Q: The target is a DUF2218 domain-containing protein from Donghicola, and the binder is an antibody Fv.
Target sequence: MKTFTIFRTDNASRYLQQLCKHFQHKTEVVFTATEGRCVFDVATAQMIAGDDLLKVTIEAEDAAGLERGQNVIWKHLERFAFRESLPAPDWQIV
Starting Fv, HC and LC: VH: QVQLQQSGAELVRPGTSVKVSCKASGYTFTSYLMEWIKQRPGQGLEWIGVIIVDYNIPNYNEKFRVKATLTADKSSSTAYMQLSSLTSDDSAVYFCARFPFDYWGQGTLVTVSA VL: DIVMTQAAPSVPVTPGESVSISCRSSKSLDDEFFPIRLFWFLQRPGQSPQVLIYRASERASGVPDRFSGSGSGTAFTLRISRVEAEDVGVYYCMQHLTTLRTFGSGTRLEIK

Folding the sequences together gives this model.
């Protein structure tokens, strides 16, 4: 199962790298300045950073895993983006 | 149905290398990590390492960083572990398993004998 | 490295009784954001290991409800109610707090 969301921000690459650097101590992560993949226990997050957007895709076996992956990403991004008020994500089915 | 099918038993001499394969079927190979685990006869489980198969990037238990080389071939949905400079301490059953360890291969017996 | 200790190398049990298997970690497995990354496995004679419990307490698919896990911090327990003959084997805990996975030494369940 997959869902995605898009965060509108000029800081997409910075947030992607902050998220990946944070998670790489806890789980398997690979990333560049524009792409990232984090493998969590019940979900996988894939991120793509453009000039003004950060696209996040969560893949999981079931809805509970999707929700956990979505929450992990949003809780951390909300903290990293403390200087701007990003709206809460609206996750779309793929 | 998810299946991990490992290559057959190996009888090899000290100082040589061996390559064990683990062929995945029934799921999207690149969506899961592949783990490798060692079990010596009559002993417990020991984690060797894991590979991010989509990117072919391994992460090793430091104890095995020189001994083992993990690779993956996306086109054949097959993960590989090569063991080098074999000694009798390398005689064991070796398992592959996908993270989060819900499916395991049947194991590959490697016997290192002079 | 986080050392996982299973103090009992074997536990005898009479069929139909309940048993508990203990596992301790050298470091707390609690994490602010992640669930507790503590796994339980069963390896029956001549077979590959199979996962029983995820995240200290969540049963894997197809595992009977007579298996339950509990614990946090450094102390974890696998409980087996109404032990059956098919439960014979070696039980391992494993931690994955960081990217390094480490297994306990195993506890053999034996029918007396």
């Amino acid at each position: 199962m997959k869902t995605f969301t898009i965060f509108r921000t000029d800081n997409a690459s910075r947030y992607l790298q902050q998220l990946c650097k944070h998670f790489q101590h806890k789980t398997e992560v690979v990333f560049t300045a524009t792409e990232g993949r984090c493998v969590f226990d019940v979900a996988t997050a894939q991120m793509i950073a453009g000039d003004d957007l950060l696209k996040v895709t969560i893949e999981a076996e079931d809805a509970a895993g999707l929700e956990r992956g979505q929450n992990v990403i949003w809780k951390h991004l909300e903290r990293f983006a403390f200087r701007e008020s990003l709206p809460a994500p609206d996750w779309q089915i793929v | 149905q998810v299946q991990l099918q490992q290559s057959g038993a190996e009888l090899v001499r000290p100082g040589t290398s061996v390559k064990v394969s683990c062929k995945a079927s029934g799921y999207t190979f690149t969506s899961y990590l592949m783990e490798w685990i060692k079990q010596r006869p009559g002993q417990g489980l020991e984690w060797i390492g894991v590979i991010i198969v989509d990117y072919n990037i391994p992460n090793y238990n430091e104890k095995f960083r020189v001994k083992a080389t993990l690779t993956a071939d996306k086109s054949s949905s097959t993960a590989y572990m090569q063991l080098s400079s074999l000694t009798s301490d390398d005689s064991a059953v070796y398992f592959c398993a996908r993270f989060p360890f819900d499916y395991w291969g049947q194991g590959t017996l490697v016997t290192v004998s002079a | 490295d986080i050392v996982m200790t299973q103090a009992a190398p074997s536990v005898p049990v009479t069929p139909g009784e309940s048993v508990s298997i203990s596992c301790r970690s050298s470091k707390s497995l609690d994490d602010e954001f992640f669930p507790i990354r503590l796994f339980w496995f069963l390896q029956r004679p001549g077979q590959s290991p199979q996962v029983l419990i995820y995240r200290a307490s969540e049963r894997a698919s197809g595992v009977p409800d007579r298996f339950s896990g509990s614990g946090s911090g450094t102390a974890f327990t696998l409980r087996i109610s109404r032990v059956e003959a098919e439960d014979v084997g070696v039980y391992y805990c494993m931690q994955h707090l960081t990217t390094l996975r480490t297994f306990g030494s195993g506890t053999r369940l034996e029918i007396k």
Numbering runs sequentially along each chain. Where does the binder sit?

A: On a patch built from helix residues (F23 to K26, R68, V72, K75, H76, R79), strand residues (V30, R37, V39, F40) and loop residues (T27, E28, D41, V42, E61). It is rich in positive charge, with acids at E28, D41 and E61. Every structure and every outcome discussed here is computed; nothing has been measured.

Q: The first variant pairs HC V50H with LC R37D. In the template, HC V50 in CDR-H2 packs against target E28. LC R37 in CDR-L1 hydrogen-bonds to target T27 and the backbone of target K26, and forms a salt bridge with target D41. Does the variant represent a predicted improvement in binding to the target?

A: No, a predicted regression, so the template stands. The variant has no reliable modelled placement, so its new contacts are unknown. A likely factor is that D37 puts a negative charge where R37 met target D41, though the pair hides each replacement's share.

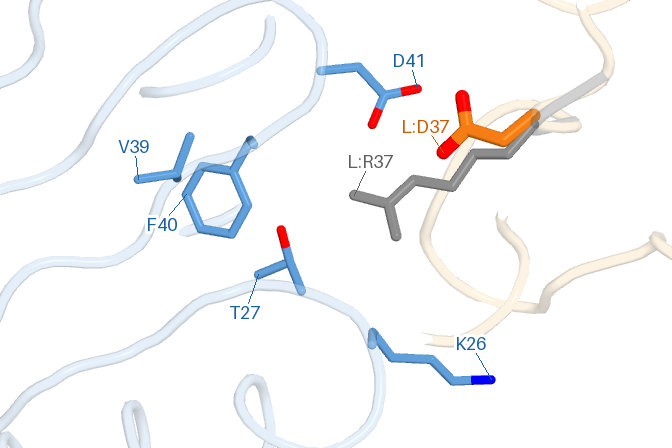
LC R37D near target K26, T27, V39, F40 and D41, with the old side chain gray, the new one orange and the target's residues blue. Each close-up shows one of several predicted models, with close polar atoms joined by dashes; the text follows the consensus of the predictions, so the two can differ.

Q: Next, LC E58K with LC T98M. E58 in CDR-L2 forms a salt bridge with target R68; T98 in CDR-L3 only grazes target H25 and K26. Is this variant worth pursuing for predicted binding?

A: No, it is predicted to bind worse, and the template is kept. No dependable pose shows where the new side chains go. K58 would probably set like charges together at target R68, but the effect of T98M can't be separated out.

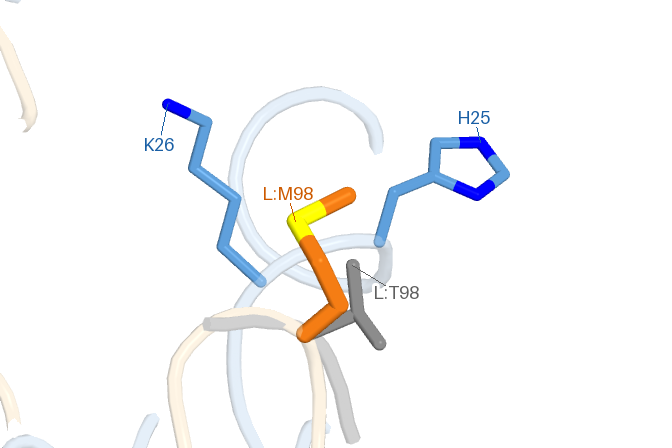
LC T98M, with target H25 and K26.

Q: HC Y55E comes alone. Y55 in CDR-H2 packs on target V30 and R37. True or false: Y55E makes the binder a weaker predicted binder of the target?

A: True, it is predicted to become weaker, and the template doesn't change. The modelled position of E55 is too uncertain to read. Glutamate might seem suited to target R37, but it gives up the aromatic ring that covers V30, which may be the greater loss.

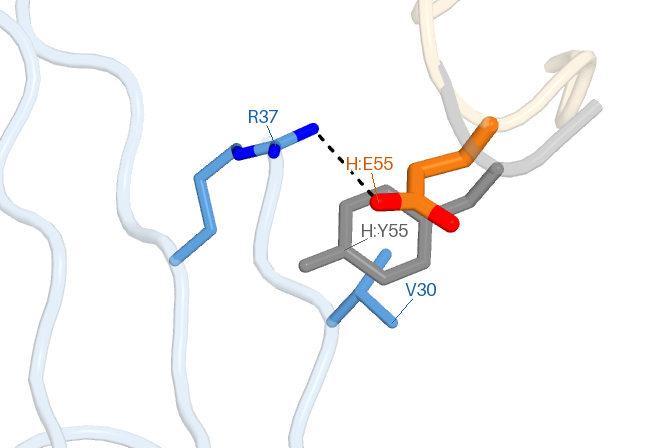
HC Y55E, with target V30 and R37.

Q: LC R101T is also a single replacement. R101 in CDR-L3 forms a salt bridge with target E28. Does this variant represent a predicted improvement in binding?

A: No, a predicted regression; the template remains. The variant's pose can't be trusted in detail, but threonine is uncharged and can't replace the salt bridge to E28, which probably accounts for the drop.

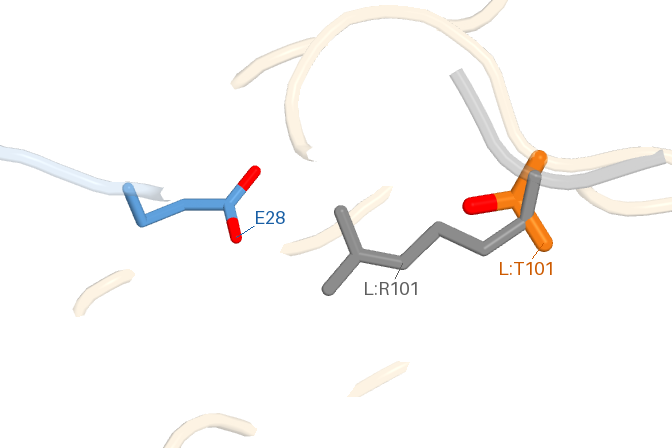
LC R101T, with target E28.

Q: Now HC R98N with LC E32K. R98 in CDR-H3 makes slight contact with target E61, while E32 in CDR-L1 forms a salt bridge with target R79. Is the variant worth pursuing for predicted binding?

A: No, it is predicted to bind worse, and the template carries on. Neither new residue has a well-defined modelled position. K32 would likely face target R79 with the same charge, although R98N may contribute too.

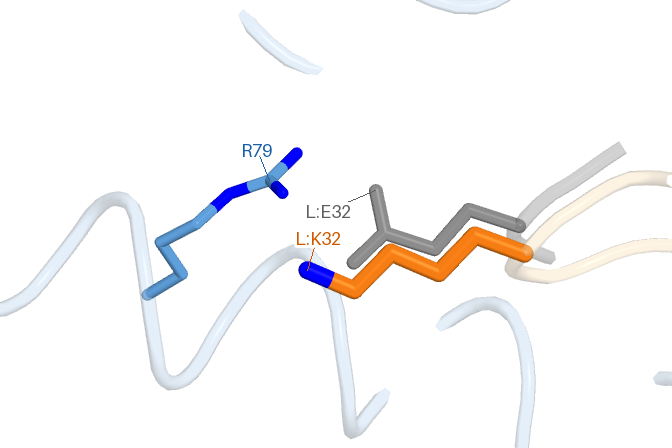
LC E32K, with target R79.

Q: LC F34L arrives with LC A56V. F34 in CDR-L1 packs on target F23, K26 and F40; A56 in CDR-L2 has no steady target contact. True or false: the pair makes the binder a weaker predicted binder?

A: False, it is predicted to become a much stronger binder, and this variant becomes the template. L34 still packs on target K26 and F40, and trades F23 for V72. V56 still touches nothing steadily. Elsewhere, LC R55 gains a salt bridge with target D41 and packs on V42, HC F99 reaches F40, LC R37 loses its salt bridge with D41, and HC Y55 leaves target R37. The smaller leucine may let the loops resettle, but the credit belongs to the pair.

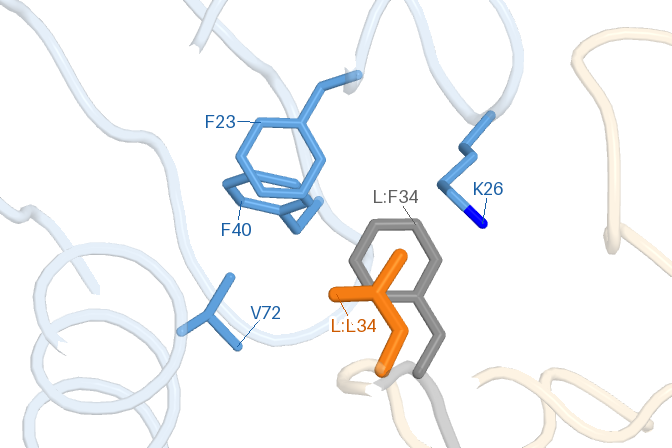
LC F34L, with target F23, K26, F40 and V72.

Q: With that template, LC R55W. R55 in CDR-L2 now has its salt bridge with target D41 and packs on V42, with target R68's like charge nearby. Does this variant represent a predicted improvement?

A: No, a predicted regression, so the template holds. W55 packs on target D41, V42 and R68 and hydrogen-bonds to D41, while LC R37 regains its salt bridge with D41. More packing doesn't rescue it; the missing positive charge at position 55 may be what counts.

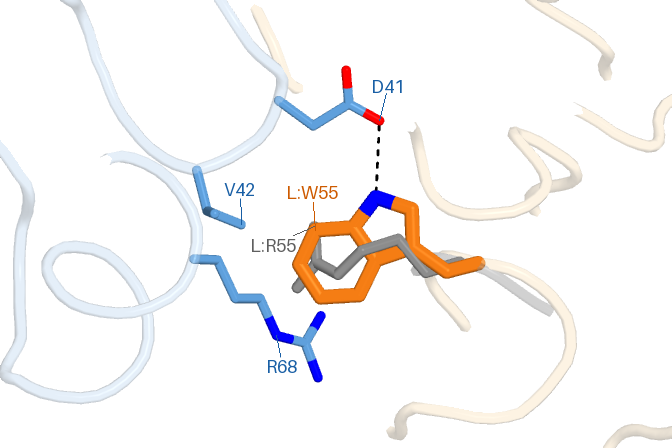
LC R55W, with target D41, V42 and R68.

Q: The same position changes again in HC P100T with LC R55Y. P100 in CDR-H3 lightly touches target D41, and R55 keeps the contacts just described. Is the variant worth pursuing for predicted binding?

A: No, it is predicted to bind far worse, and the template is unchanged. The modelled placement is too unsure to list contacts. Tyrosine, like tryptophan, lacks the charge that pairs with D41, but P100T could share the blame.

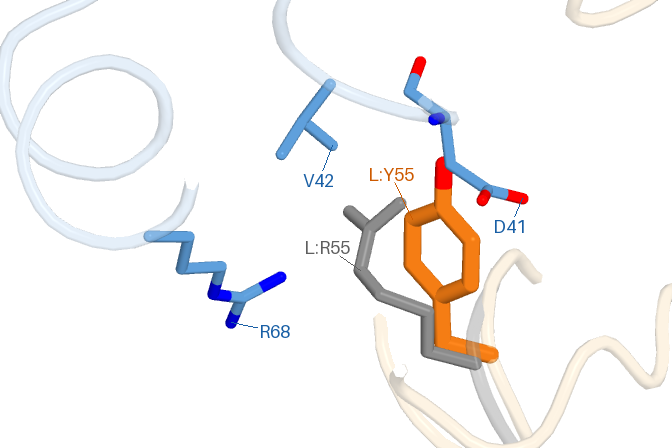
LC R55Y, with target D41, V42 and R68.

Q: HC D102N comes with LC P35E. Neither D102 in CDR-H3 nor P35 in CDR-L1 has a steady target contact. True or false: the pair makes the binder a weaker predicted binder?

A: False, it is predicted to become a stronger binder, and the variant is the new template. E35 forms a salt bridge with target R68 and packs on it; N102 just reaches target E61, and HC I57 lets go of target V30. The opposite charges of E35 and R68 offer a plausible reason, but D102N isn't tested apart from it.

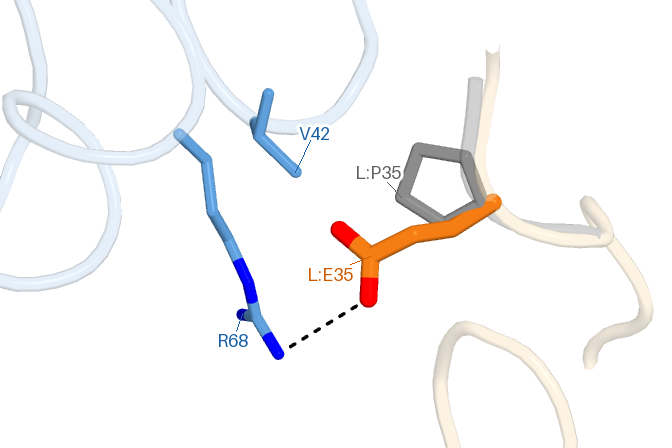
LC P35E, with target V42 and R68.

Q: LC R55P follows on that template. R55 forms its salt bridge with target D41 and packs on D41 and V42. Does this variant represent a predicted improvement?

A: No, a large predicted regression, and the template stays. P55 merely brushes target R68. LC R37 recovers a salt bridge with D41 and HC S31 gains a hydrogen bond to target E59, but LC E35 no longer packs on R68. As with W55, the likely cost is the charge lost beside D41.

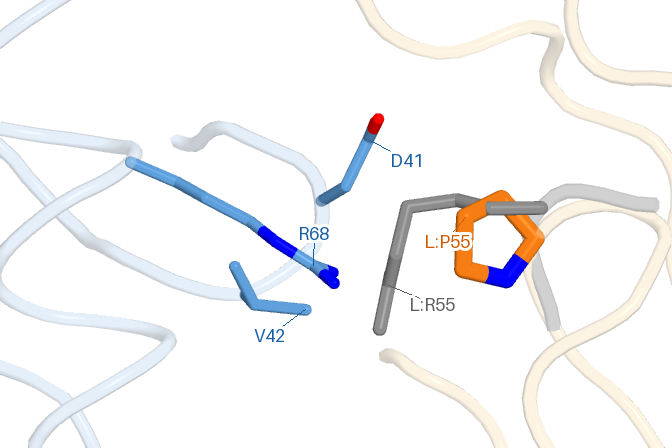
LC R55P, with target D41, V42 and R68.

Q: LC L97H is a lone replacement. L97 in CDR-L3 has only marginal contact with target K26. Is it worth pursuing for predicted binding?

A: Yes, it is predicted to bind better, and it becomes the template. H97 touches K26 no more than L97 does. Nearby, LC R37 and LC T99 now pack on K26, while HC T30 loses a backbone hydrogen bond to target R37 and LC R55 stops packing on D41. These mixed shifts don't clearly explain the gain.

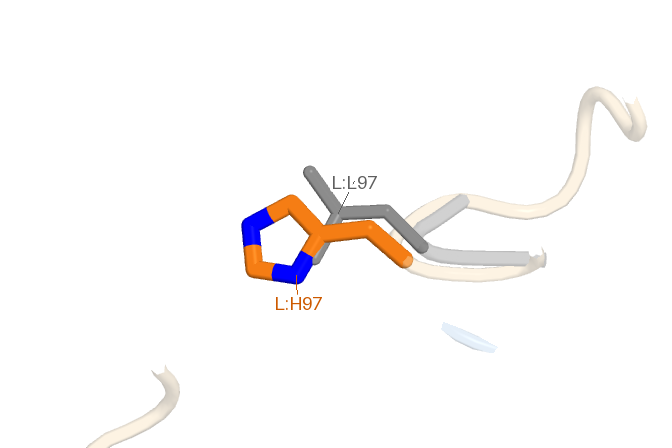
LC L97H, with no target residue close enough to be drawn.

Q: Now HC S31W with LC L34D. S31 in CDR-H1 hydrogen-bonds to target R37 through its backbone; L34 packs on target K26, F40 and V72. True or false: the pair makes the binder a weaker predicted binder?

A: True, it is predicted to become far weaker, and the template is retained. W31 keeps the backbone hydrogen bond, but D34 holds no steady target contact, and LC R37 no longer packs on K26 or D41. A charged aspartate probably suits the greasy surface of F40 and V72 poorly, though W31 isn't cleared.

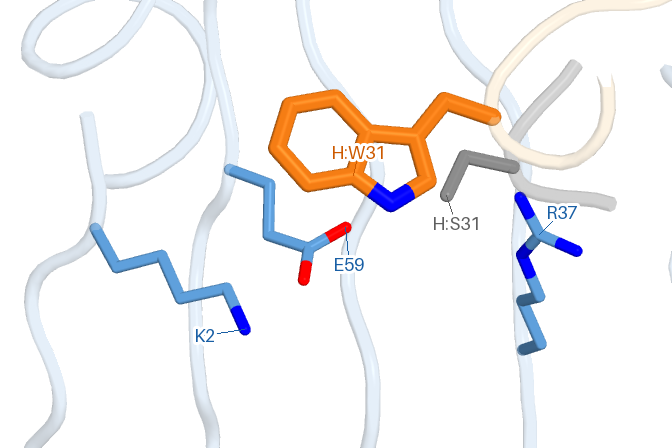
HC S31W, with target K2, R37 and E59.

Q: HC D54G pairs with LC H96K. D54 in CDR-H2 skims target R37; H96 in CDR-L3 skims target K26, T27 and E28. Does the variant represent a predicted improvement?

A: No, a predicted regression; the template persists. K96 does gain a salt bridge with target E28 and a hydrogen bond to the backbone of K26, while G54 touches nothing steadily. HC F99 loses F40, and LC E35 and LC R37 lose packing on R68 and K26. Those losses may outweigh the new contacts, but which replacement causes them is unclear.

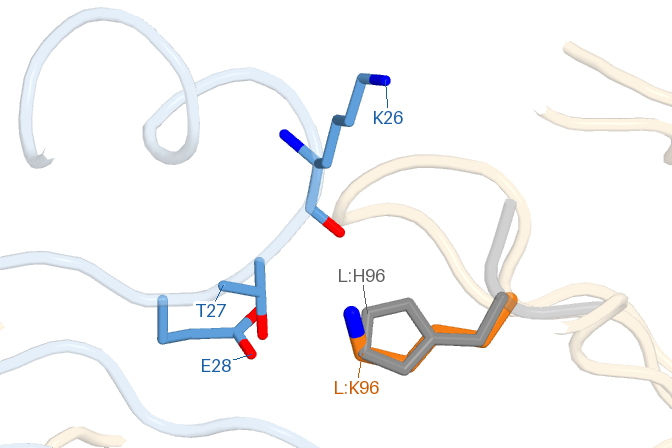
LC H96K, with target K26, T27 and E28.

Q: HC R98Y joins LC E32K. In this template R98 forms a salt bridge with target E61, and E32 forms one with target R79. Is the variant worth pursuing for predicted binding?

A: No, it is predicted to bind far worse, and the template is kept. Y98 and K32 both lack steady target contacts, so both salt bridges vanish. Losing two charge pairs is a likely reason, and the two can't be weighed separately.

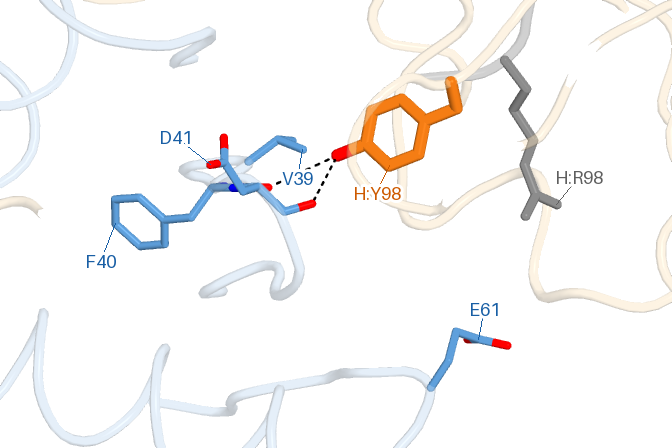
HC R98Y, with target V39, F40, D41 and E61.

Q: LC T99G stands alone. T99 in CDR-L3 packs on target K26 and T27. True or false: it makes the binder a weaker predicted binder?

A: True, it is predicted to become much weaker, and the template stays in place. The variant's pose is too vague to interpret, but glycine has no side chain to pack with, which probably matters here.

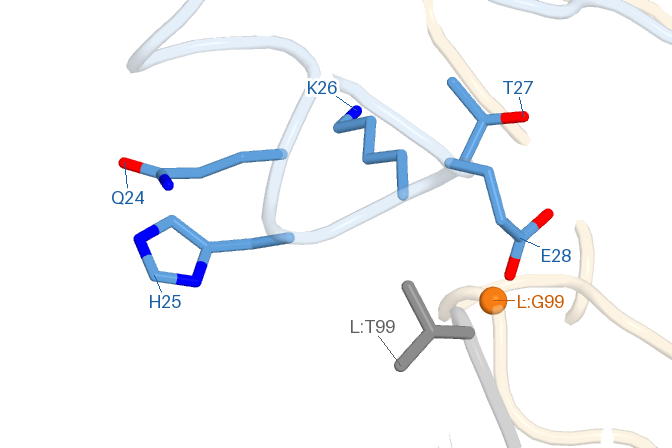
LC T99G, with target Q24, H25, K26, T27 and E28.

Q: Which design is the overall best?

A: The current template, with HC D102N and LC F34L, P35E, A56V and L97H. It is predicted to bind far better than the start, with moderate confidence in its modelled interface.
Final Fv, HC and LC: VH: QVQLQQSGAELVRPGTSVKVSCKASGYTFTSYLMEWIKQRPGQGLEWIGVIIVDYNIPNYNEKFRVKATLTADKSSSTAYMQLSSLTSDDSAVYFCARFPFNYWGQGTLVTVSA VL: DIVMTQAAPSVPVTPGESVSISCRSSKSLDDEFLEIRLFWFLQRPGQSPQVLIYRVSERASGVPDRFSGSGSGTAFTLRISRVEAEDVGVYYCMQHHTTLRTFGSGTRLEIK

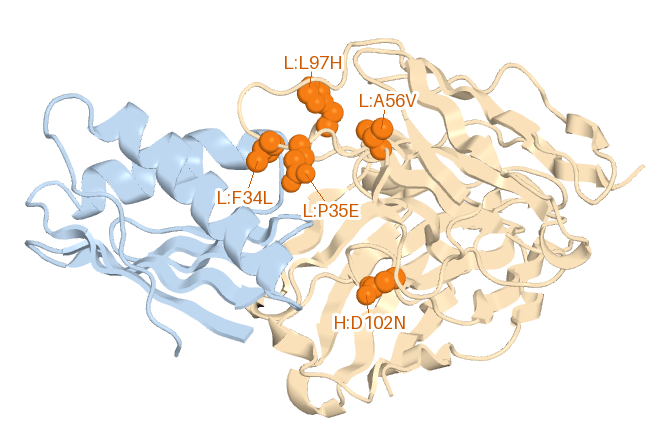
The whole final complex, target pale blue and binder pale orange, with the side chains that differ from the start as orange spheres.

Q: So what does this target want from a binder?

A: The predictions favor matched charges first. They favor arginine at LC 101 for target E28 and at LC 55 for D41, where tryptophan and proline each do worse alone. Acids at LC 32 and LC 58 suit R79 and R68, and arginines at LC 37 and HC 98 suit D41 and E61, though changes at these four come only in pairs. Glutamate at LC 35 looks useful against R68, with the same caution.

Between the charges, the predictions favor a fitted nonpolar side chain at LC 34, tyrosine at HC 55 and threonine at LC 99. Histidine at LC 97 helps for reasons the contacts leave open. What to avoid is reversing a charge that already has a partner, trimming a packed side chain to glycine, or assuming that a new contact repays the loss of an old one: W55 and K96 both gain contacts in variants predicted to bind worse.